Substitutions in a minibinder for a DUF35 protein

The target is a DUF35 domain-containing protein from Halobacteriales.

Target sequence: MTDGRLTTAGWQDALGDGRLLGQECADCGHVTAAPKAACARCGSRALETVELPEEGTVYSATRIEVAPEGFDAPYRVGIVTLGDGRVMARLEGDADIGEAVSFRGASSTPEGPAPLFG

Starting binder sequence: GRYEHIFRYDEKTKSAILEIYDENGNLVERKEEKASKRAARRMARAFLREAPNSDDWRAVLLRLWEKYIAQ

Computed backbone of the complex, before any changes:
């Protein structure tokens, strides 16, 4: 694992390798998944790359029933709680809010690779 | 008891639909407007970009609705 600066490209590459990376703020401990330039809680730029837990619970979900031609619909996206952090992910399967889900690698989206949980 | 938000497009009425439910399965907010399917797809794509940056997906969906649907 490369400690230090995590880029969007690096985060997506790790997803492609089956790894779920995030950033932990060295000043306040806040954890985020998709990389940012500064901590969303305290504004510190002292962010360390960490491995996120791969088991979590569904915090919220949104069902999207509109898709471009050639894409499957409906699909579900959700926020998954992973310890002290949260990640936006595509949801596979039937887990409801509050139920347990596991990281299943990357899925393709129009915006690039994103985590898949289920 | 499932709780999740639904964003969809009804081809028969040519309308975008946003439905927000509480944890007990009660509908707490529903919006429907005539819109192109392209506008609905743009909102859906914008949601995928913005949701990771927010703890409040209801607020994001409502703001994007005003931007892309309720013109």
């Amino acid at each position: 694992m490369t400690d230090g600066r995590l880029t969007t490209a690096g985060w997506q590459d790790a997803l492609g390798d089956g790894r779920l990376l995030g950033q932990e703020c060295a000043d306040c401990g806040h954890v985020t998944a998709a990389p940012k330039a500064a901590c969303a809680r305290c504004g510190s730029r002292a962010l360390e790359t960490v491995e996120l837990p791969e088991e979590g619970t569904v915090y919220s979900a949104t069902r999207i029933e509109v898709a471009p031609e050639g894409f499957d619909a409906p699909y579900r996206v959700g926020i998954v709680t992973l310890g002290d952090g949260r990640v936006m992910a595509r949801l596979e399967g039937d887990a409801d809010i509050g139920e347990a889900v596991s990281f299943r690698g990357a899925s393709s989206t129009p915006e690039g690779p994103a985590p898949l949980f289920g | 008891g499932r709780y999740e938000h639904i964003f969809r497009y009804d081809e028969k009425t040519k309308s975008a639909i946003l439905e927000i439910y509480d944890e007990n399965g009660n509908l707490v907010e529903r919006k429907e407007e005539k819109a192109s399917k392209r506008a609905a797809r743009r909102m859906a794509r914008a949601f995928l970009r913005e949701a990771p940056n927010s703890d409040d997906w209801r607020a994001v969906l409502l703001r994007l609705w005003e931007k892309y649907i309720a013109q």

All structures and outcomes below are model predictions, and none has been tested by experiment.

1. R8H+L48F leaves predicted binding essentially unchanged. In the binder's first strand, H8 keeps the arginine's contact with target E65 and adds a hydrogen bond to it. In the first helix, L48 only grazes target Y75, V77, M88 and E111, whereas the larger F48 rests against them and reaches T109 and P110. The added contact brings no evident benefit, and the starting design remains the incumbent.

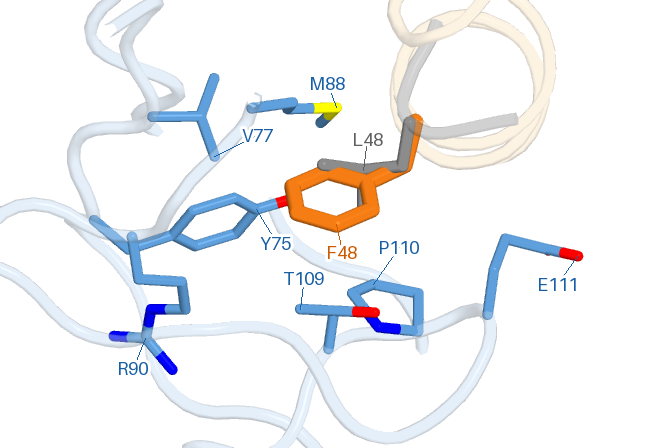
L48F beside target Y75, V77, M88 and E111, with the old side chain gray, the new one orange and target residues blue. Here and below, any dashes link polar atoms that lie close in one sampled model; only those that persist from model to model count as bonds in the text.

2. E4S is predicted to strengthen binding greatly. E4, in the first strand, lies against target A61 and forms a salt bridge with R76; serine gives up the bridge and only brushes A61, D96 and I97. Its neighbors gain hydrogen bonds, binder Y3 through its backbone to target S60 and binder H5 to target T62. A small, uncharged side chain probably lets the strand settle better against the target. This candidate becomes the incumbent.

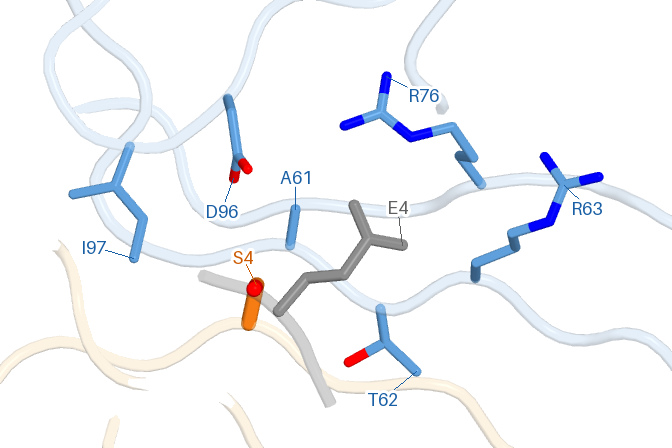
E4S with target A61, R76, D96 and I97.

3. With R45E+L48Y, predicted binding is sharply reduced. Binder position 45, in the first helix, still touches target P68, but its salt bridge to E111 is gone and a negative charge now sits near that glutamate. Y48 leaves the hydrophobic target residues I64, Y75 and V77 for M88 and E111, while binder F7 picks up I64. Charge repulsion or a poorly fitting tyrosine could be responsible. Neither substitution is kept.

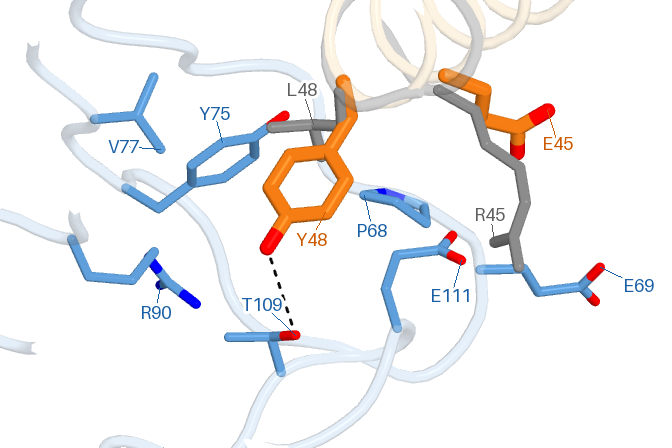
L48Y and R45E among target P68, Y75, V77 and E111.

4. R8W is expected to hurt binding. Tryptophan lies against target E65 just as arginine does, and binder I6 gains contact with target R63. Losing a positive charge beside E65 may matter, although histidine was tolerated here alongside L48F, so the contacts offer no clear explanation. R8 stays.

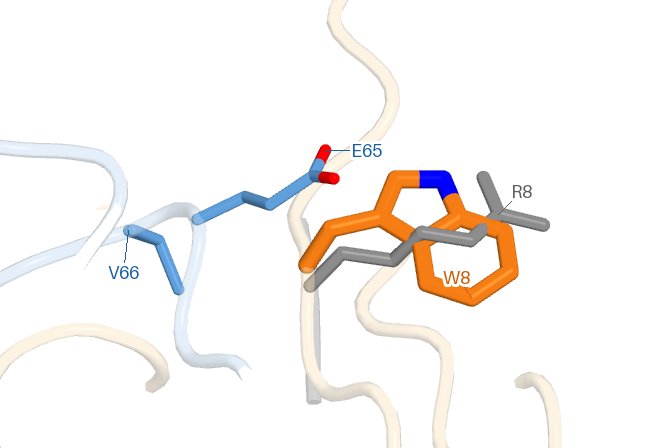
R8W next to target E65 and V66.

5. R45L+L48V makes little difference to predicted binding. L45 holds on to target P68 without the salt bridge to E111, and the shorter V48 trades target I64 and V77 for F71 while keeping Y75. The bridge thus looks dispensable, which suggests that its loss alone does not account for candidate 3. The incumbent stands.

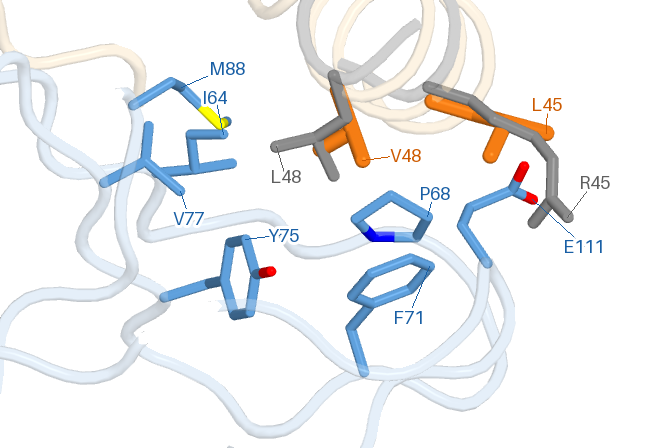
L48V and R45L with target I64, P68, F71, Y75, V77 and E111.

6. The H5E+R49P candidate is less likely to bind, by the model. E5 preserves the strand pairing with target A61 and R63 and the hydrogen bond to T62, but lacks histidine's extra bond to the A61 backbone. P49 sits closer against target E111, though proline tends to distort a helix. Binder L48 shifts from target I64 and Y75 to R90 and T109, binder Y3 loses its bond to S60, and binder W57 gains one to T62. Either substitution could cause the decline, and both are dropped.

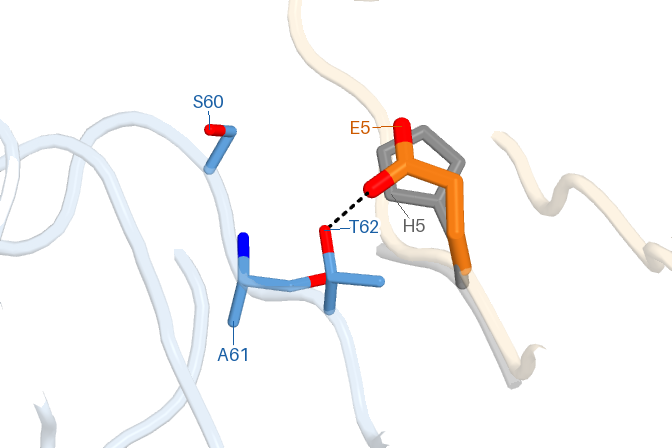
H5E beside target S60, A61 and T62.

7. Y3M+R41E is predicted to weaken binding. M3 makes the same backbone hydrogen bond to target S60 as the tyrosine. In the first helix, R41 skims target V66 and A67, and E41 comes to rest on A67. These small differences do not explain the result, and the incumbent is retained.

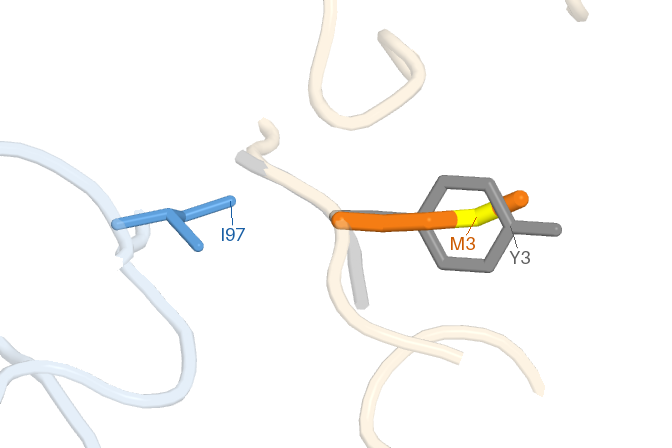
Y3M near target I97.

8. A44S+D55E is expected to enhance affinity. A44, in the first helix, hardly reaches target I64 and V66; the serine hydroxyl can serve as a hydrogen-bonding partner, and S44 bonds to the V66 backbone and touches P68. In the loop between the binder's helices, the longer E55 keeps the aspartate's salt bridge with target R86 and also lies along that arginine. Binder Y3 now pairs backbone to backbone with target A61. Both substitutions plausibly contribute, and they enter the new incumbent together.

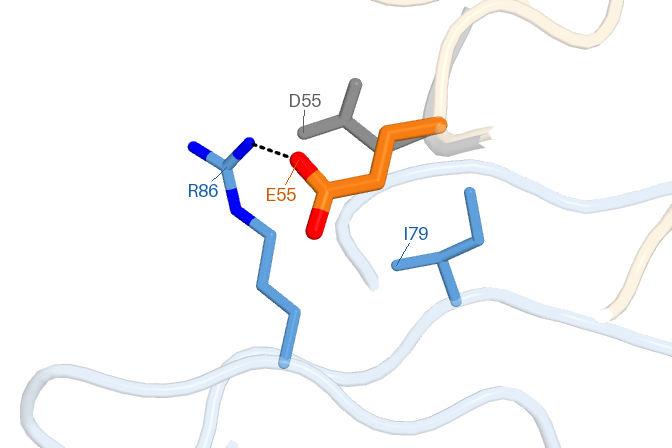
D55E with target I79 and R86.

9. Predicted binding is unchanged by R2M. Near the binder's N-terminus, methionine covers target Y59 and I97 as arginine does, suggesting that the positive charge is not needed. New hydrogen bonds from binder S4 to target D96 and binder N53 to target K36 bring no apparent advantage. R2 is retained.

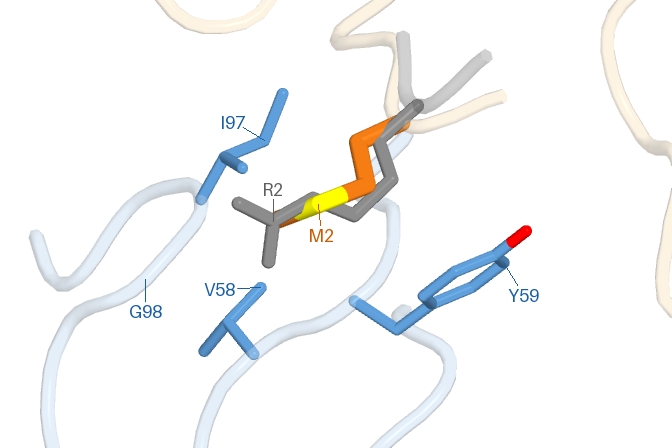
R2M against target Y59 and I97.

10. R2Q is expected neither to help nor to hurt. Glutamine also contacts target Y59 and I97, and adds a hydrogen bond to the Y59 backbone. The position appears to accept charged, polar and nonpolar side chains alike. The incumbent does not change.

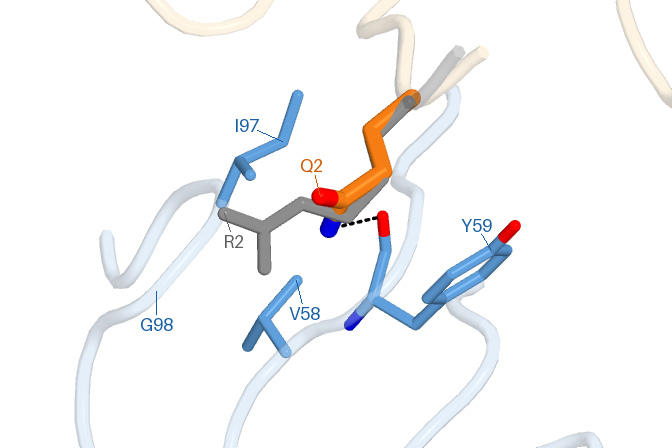
R2Q against target Y59 and I97.

11. F7K is predicted to weaken binding severely. The backbone of this first-strand residue still pairs with target R63 and E65, but the side chain no longer meets V66. Binder F47 and L48 also both lose target V77. A charged lysine probably suits this hydrophobic part of the interface poorly and unsettles the helix beside it. F7 stays.

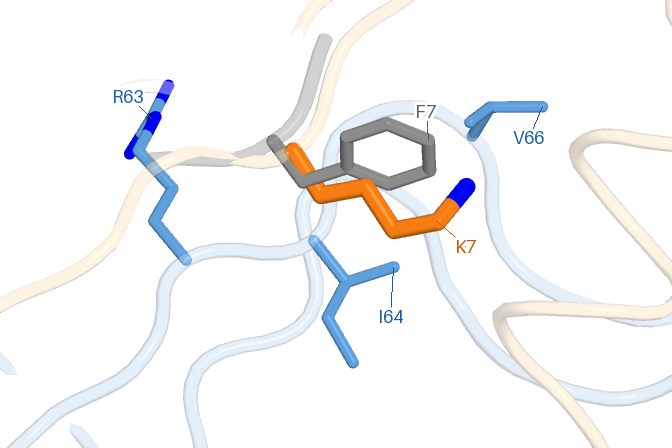
F7K with target R63, I64 and V66.

12. For Y3I+R45L, predicted binding is reduced. I3 touches target R63 but forfeits the backbone hydrogen bonds that Y3 makes to S60 and A61. L45 keeps target P68 and, like binder R49, gains contact with E111, while binder F47 loses V77 and binder E55 no longer lies along R86. Since R45L was tolerated in candidate 5, the disturbed strand pairing is the likelier cause, though it is not isolated here. The pair is set aside.

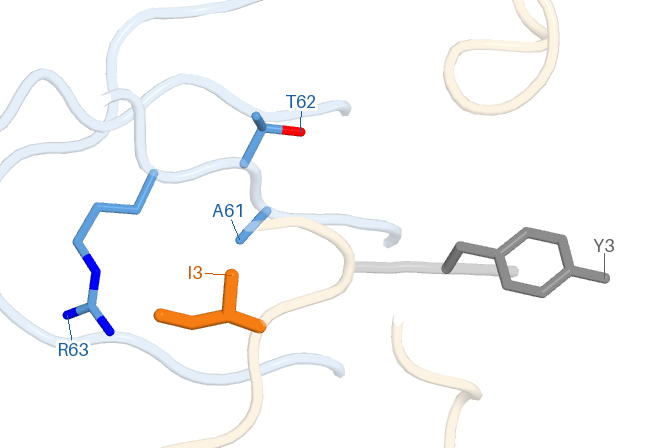
Y3I with target A61, T62 and R63, the old binder overlaid on the new pose.

13. F7L has no appreciable effect on predicted binding. Like lysine, leucine keeps the backbone pairing with target R63 and E65 and loses V66, but the binder helix holds its contacts with target V77. This suggests that the trouble with K7 is its charge, and that the aromatic ring and its V66 contact can be spared. The incumbent keeps F7.

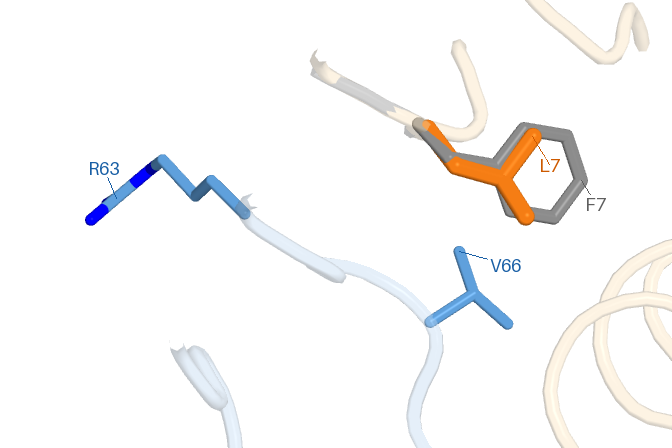
F7L near target R63 and V66.

14. Y9Q+F47Y makes the binder far less likely to bind, by the model. Q9, in the first strand, retains only a trace of the tyrosine's contact with target V66. F47, in the first helix, nestles against target T62, I64 and V77, whereas Y47 leaves them for M88, perhaps because its hydroxyl is hard to bury there. Binder Y3 and H5 lose hydrogen bonds to target A61, and new contacts from binder S4 to A61 and binder N53 to target K36 do not compensate. The damage cannot be assigned to one substitution, and neither is carried forward.

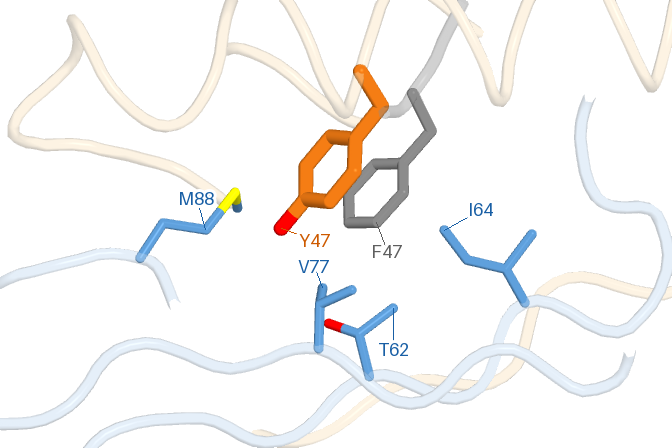
F47Y among target T62, I64, V77 and M88.

15. F7M+L48V is expected to reduce affinity substantially. M7 keeps its backbone pairing but moves from target V66 to T62 and I64. Binder L48 spans target I64, P68, F71, Y75 and V77, and valine reaches only F71. L48V was tolerated with R45L in an earlier incumbent, and F7L was tolerated alone, so the cost may come from methionine itself or from altering both hydrophobic positions at once. The incumbent stands.

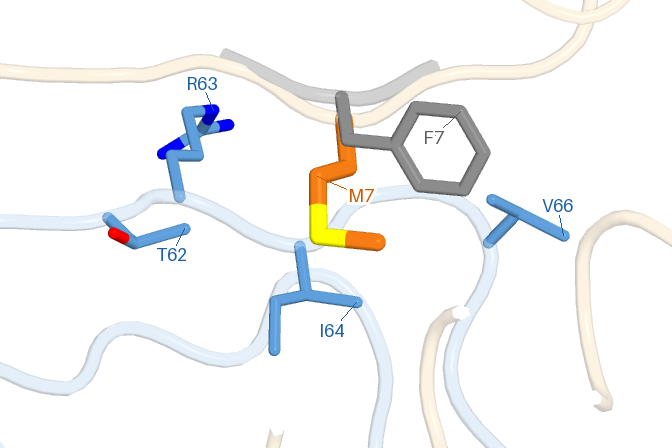
F7M with target T62, R63, I64 and V66.

16. A large drop in predicted binding follows R41Y+P52M. Y41 presses on target V66 and A67, which arginine only skims, while binder F7 and Y9 lose V66 and binder L48 loses target I64. In the loop after the first helix, M52 gives up proline's firm contact with target M88 and merely grazes it, W11 and A34; binder R49 gains target E111. The tyrosine may crowd out better contacts around V66, but the loop change could also contribute. Both are discarded.

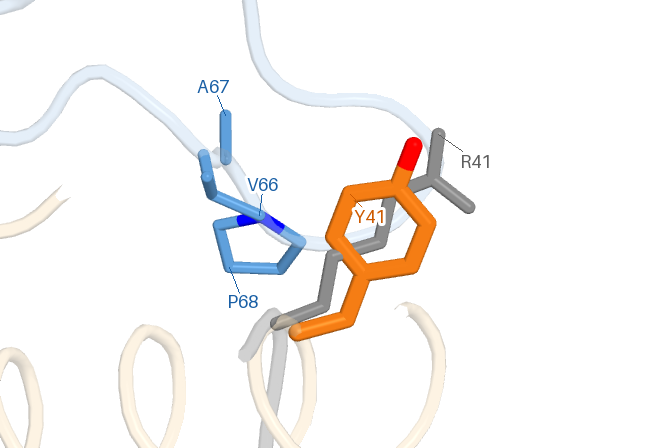
R41Y beside target V66, A67 and P68.

17. With R2P+P52R, predicted binding is improved. P2 covers target Y59 and I97 as arginine does, and its ring may stiffen the start of the binder strand. R52 keeps proline's contact with target M88 and adds a salt bridge to E111, which binder R49 also now touches. The share of each substitution is unknown, and the pair becomes part of the incumbent.

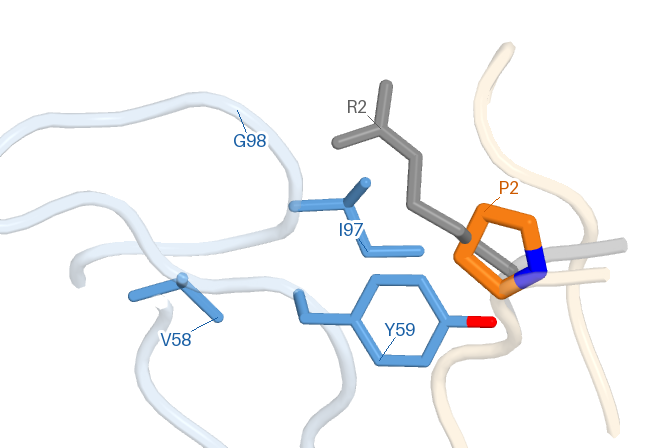
R2P against target Y59 and I97.

18. E23D+R52E leaves predicted binding about where it is. D23, in a binder loop, touches target I97 just as glutamate does. E52 loses the salt bridge to target E111 and lies only loosely near A34, K36 and M88, while binder N53 gains a hydrogen bond to K36. Tolerance of this charge reversal argues against the bridge being the whole reason for the gain in candidate 17. E23 and R52 stay.

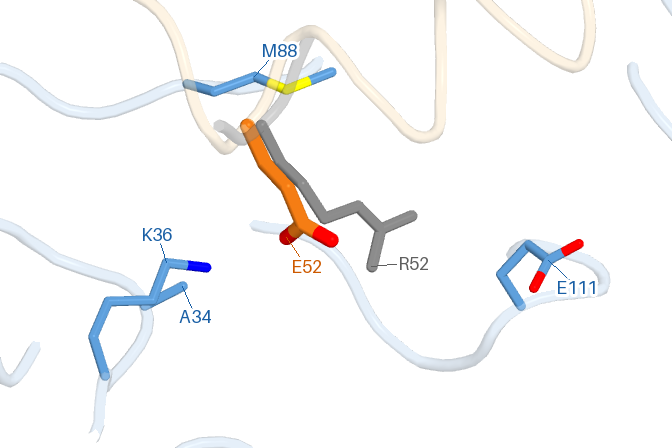
R52E with target A34, K36, M88 and E111.

19. N53F is predicted neither to strengthen nor to weaken binding. N53, in the loop between the binder's helices, makes only glancing contact with target K36, and phenylalanine finds no lasting partner on the target. The salt bridge from binder R52 to target E111 disappears again without evident cost. The incumbent is kept.

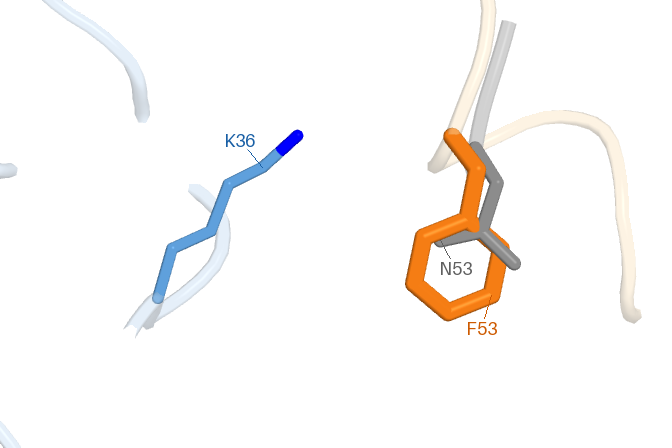
N53F near target K36.

The best design overall is candidate 17, carrying R2P+E4S+A44S+P52R+D55E. Its predicted binding is far better than that of the starting design, and the model is confident in its interface.

Final binder sequence: GPYSHIFRYDEKTKSAILEIYDENGNLVERKEEKASKRAARRMSRAFLREARNSEDWRAVLLRLWEKYIAQ

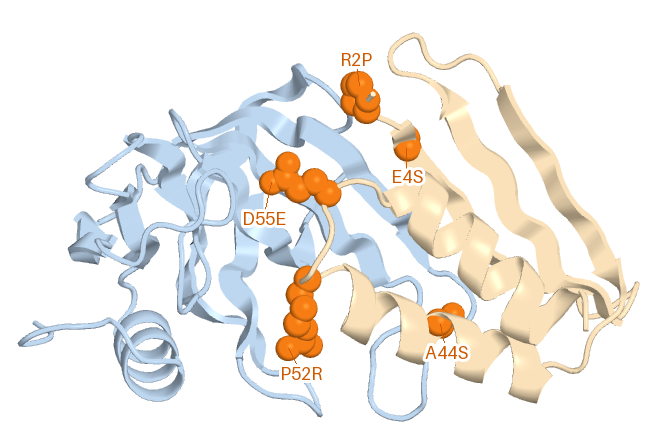
The final complex, with the target pale blue, the binder pale orange and side chains that differ from the start as orange spheres.

The predictions favor a binder that pairs a strand with target A61, R63 and E65 through the backbones of binder positions 3, 5 and 7. Along that strand they favor a small polar residue at 4, where serine bonds to target D96 and gives the only gain traceable to a single substitution. Position 7 does well with phenylalanine or leucine; lysine there and tryptophan at 8 are best avoided. Y3, H5 and Y9 seem worth keeping, although their replacements were tested only in pairs.

Beside the strand, the model favors hydrophobic cover: binder F47 on target T62, I64 and V77, binder L48 on the patch including F71 and Y75, and binder W57, never varied, on V77, I79 and M88. Candidates with tyrosine at 41, 47 or 48, glutamate at 45 or proline at 49 all fare worse in the predictions, each with a second substitution that may share the blame.

At the edges, the favored combinations are binder S44 bonding to the target V66 backbone with binder E55 reaching target R86, and P2 together with R52. Binder positions 2, 23 and 53 appear permissive, and the salt bridges from R45 or R52 to target E111 look optional. Extra contacts alone do not reliably improve predicted binding, which seems to depend more on keeping the strand and the hydrophobic patch seated together.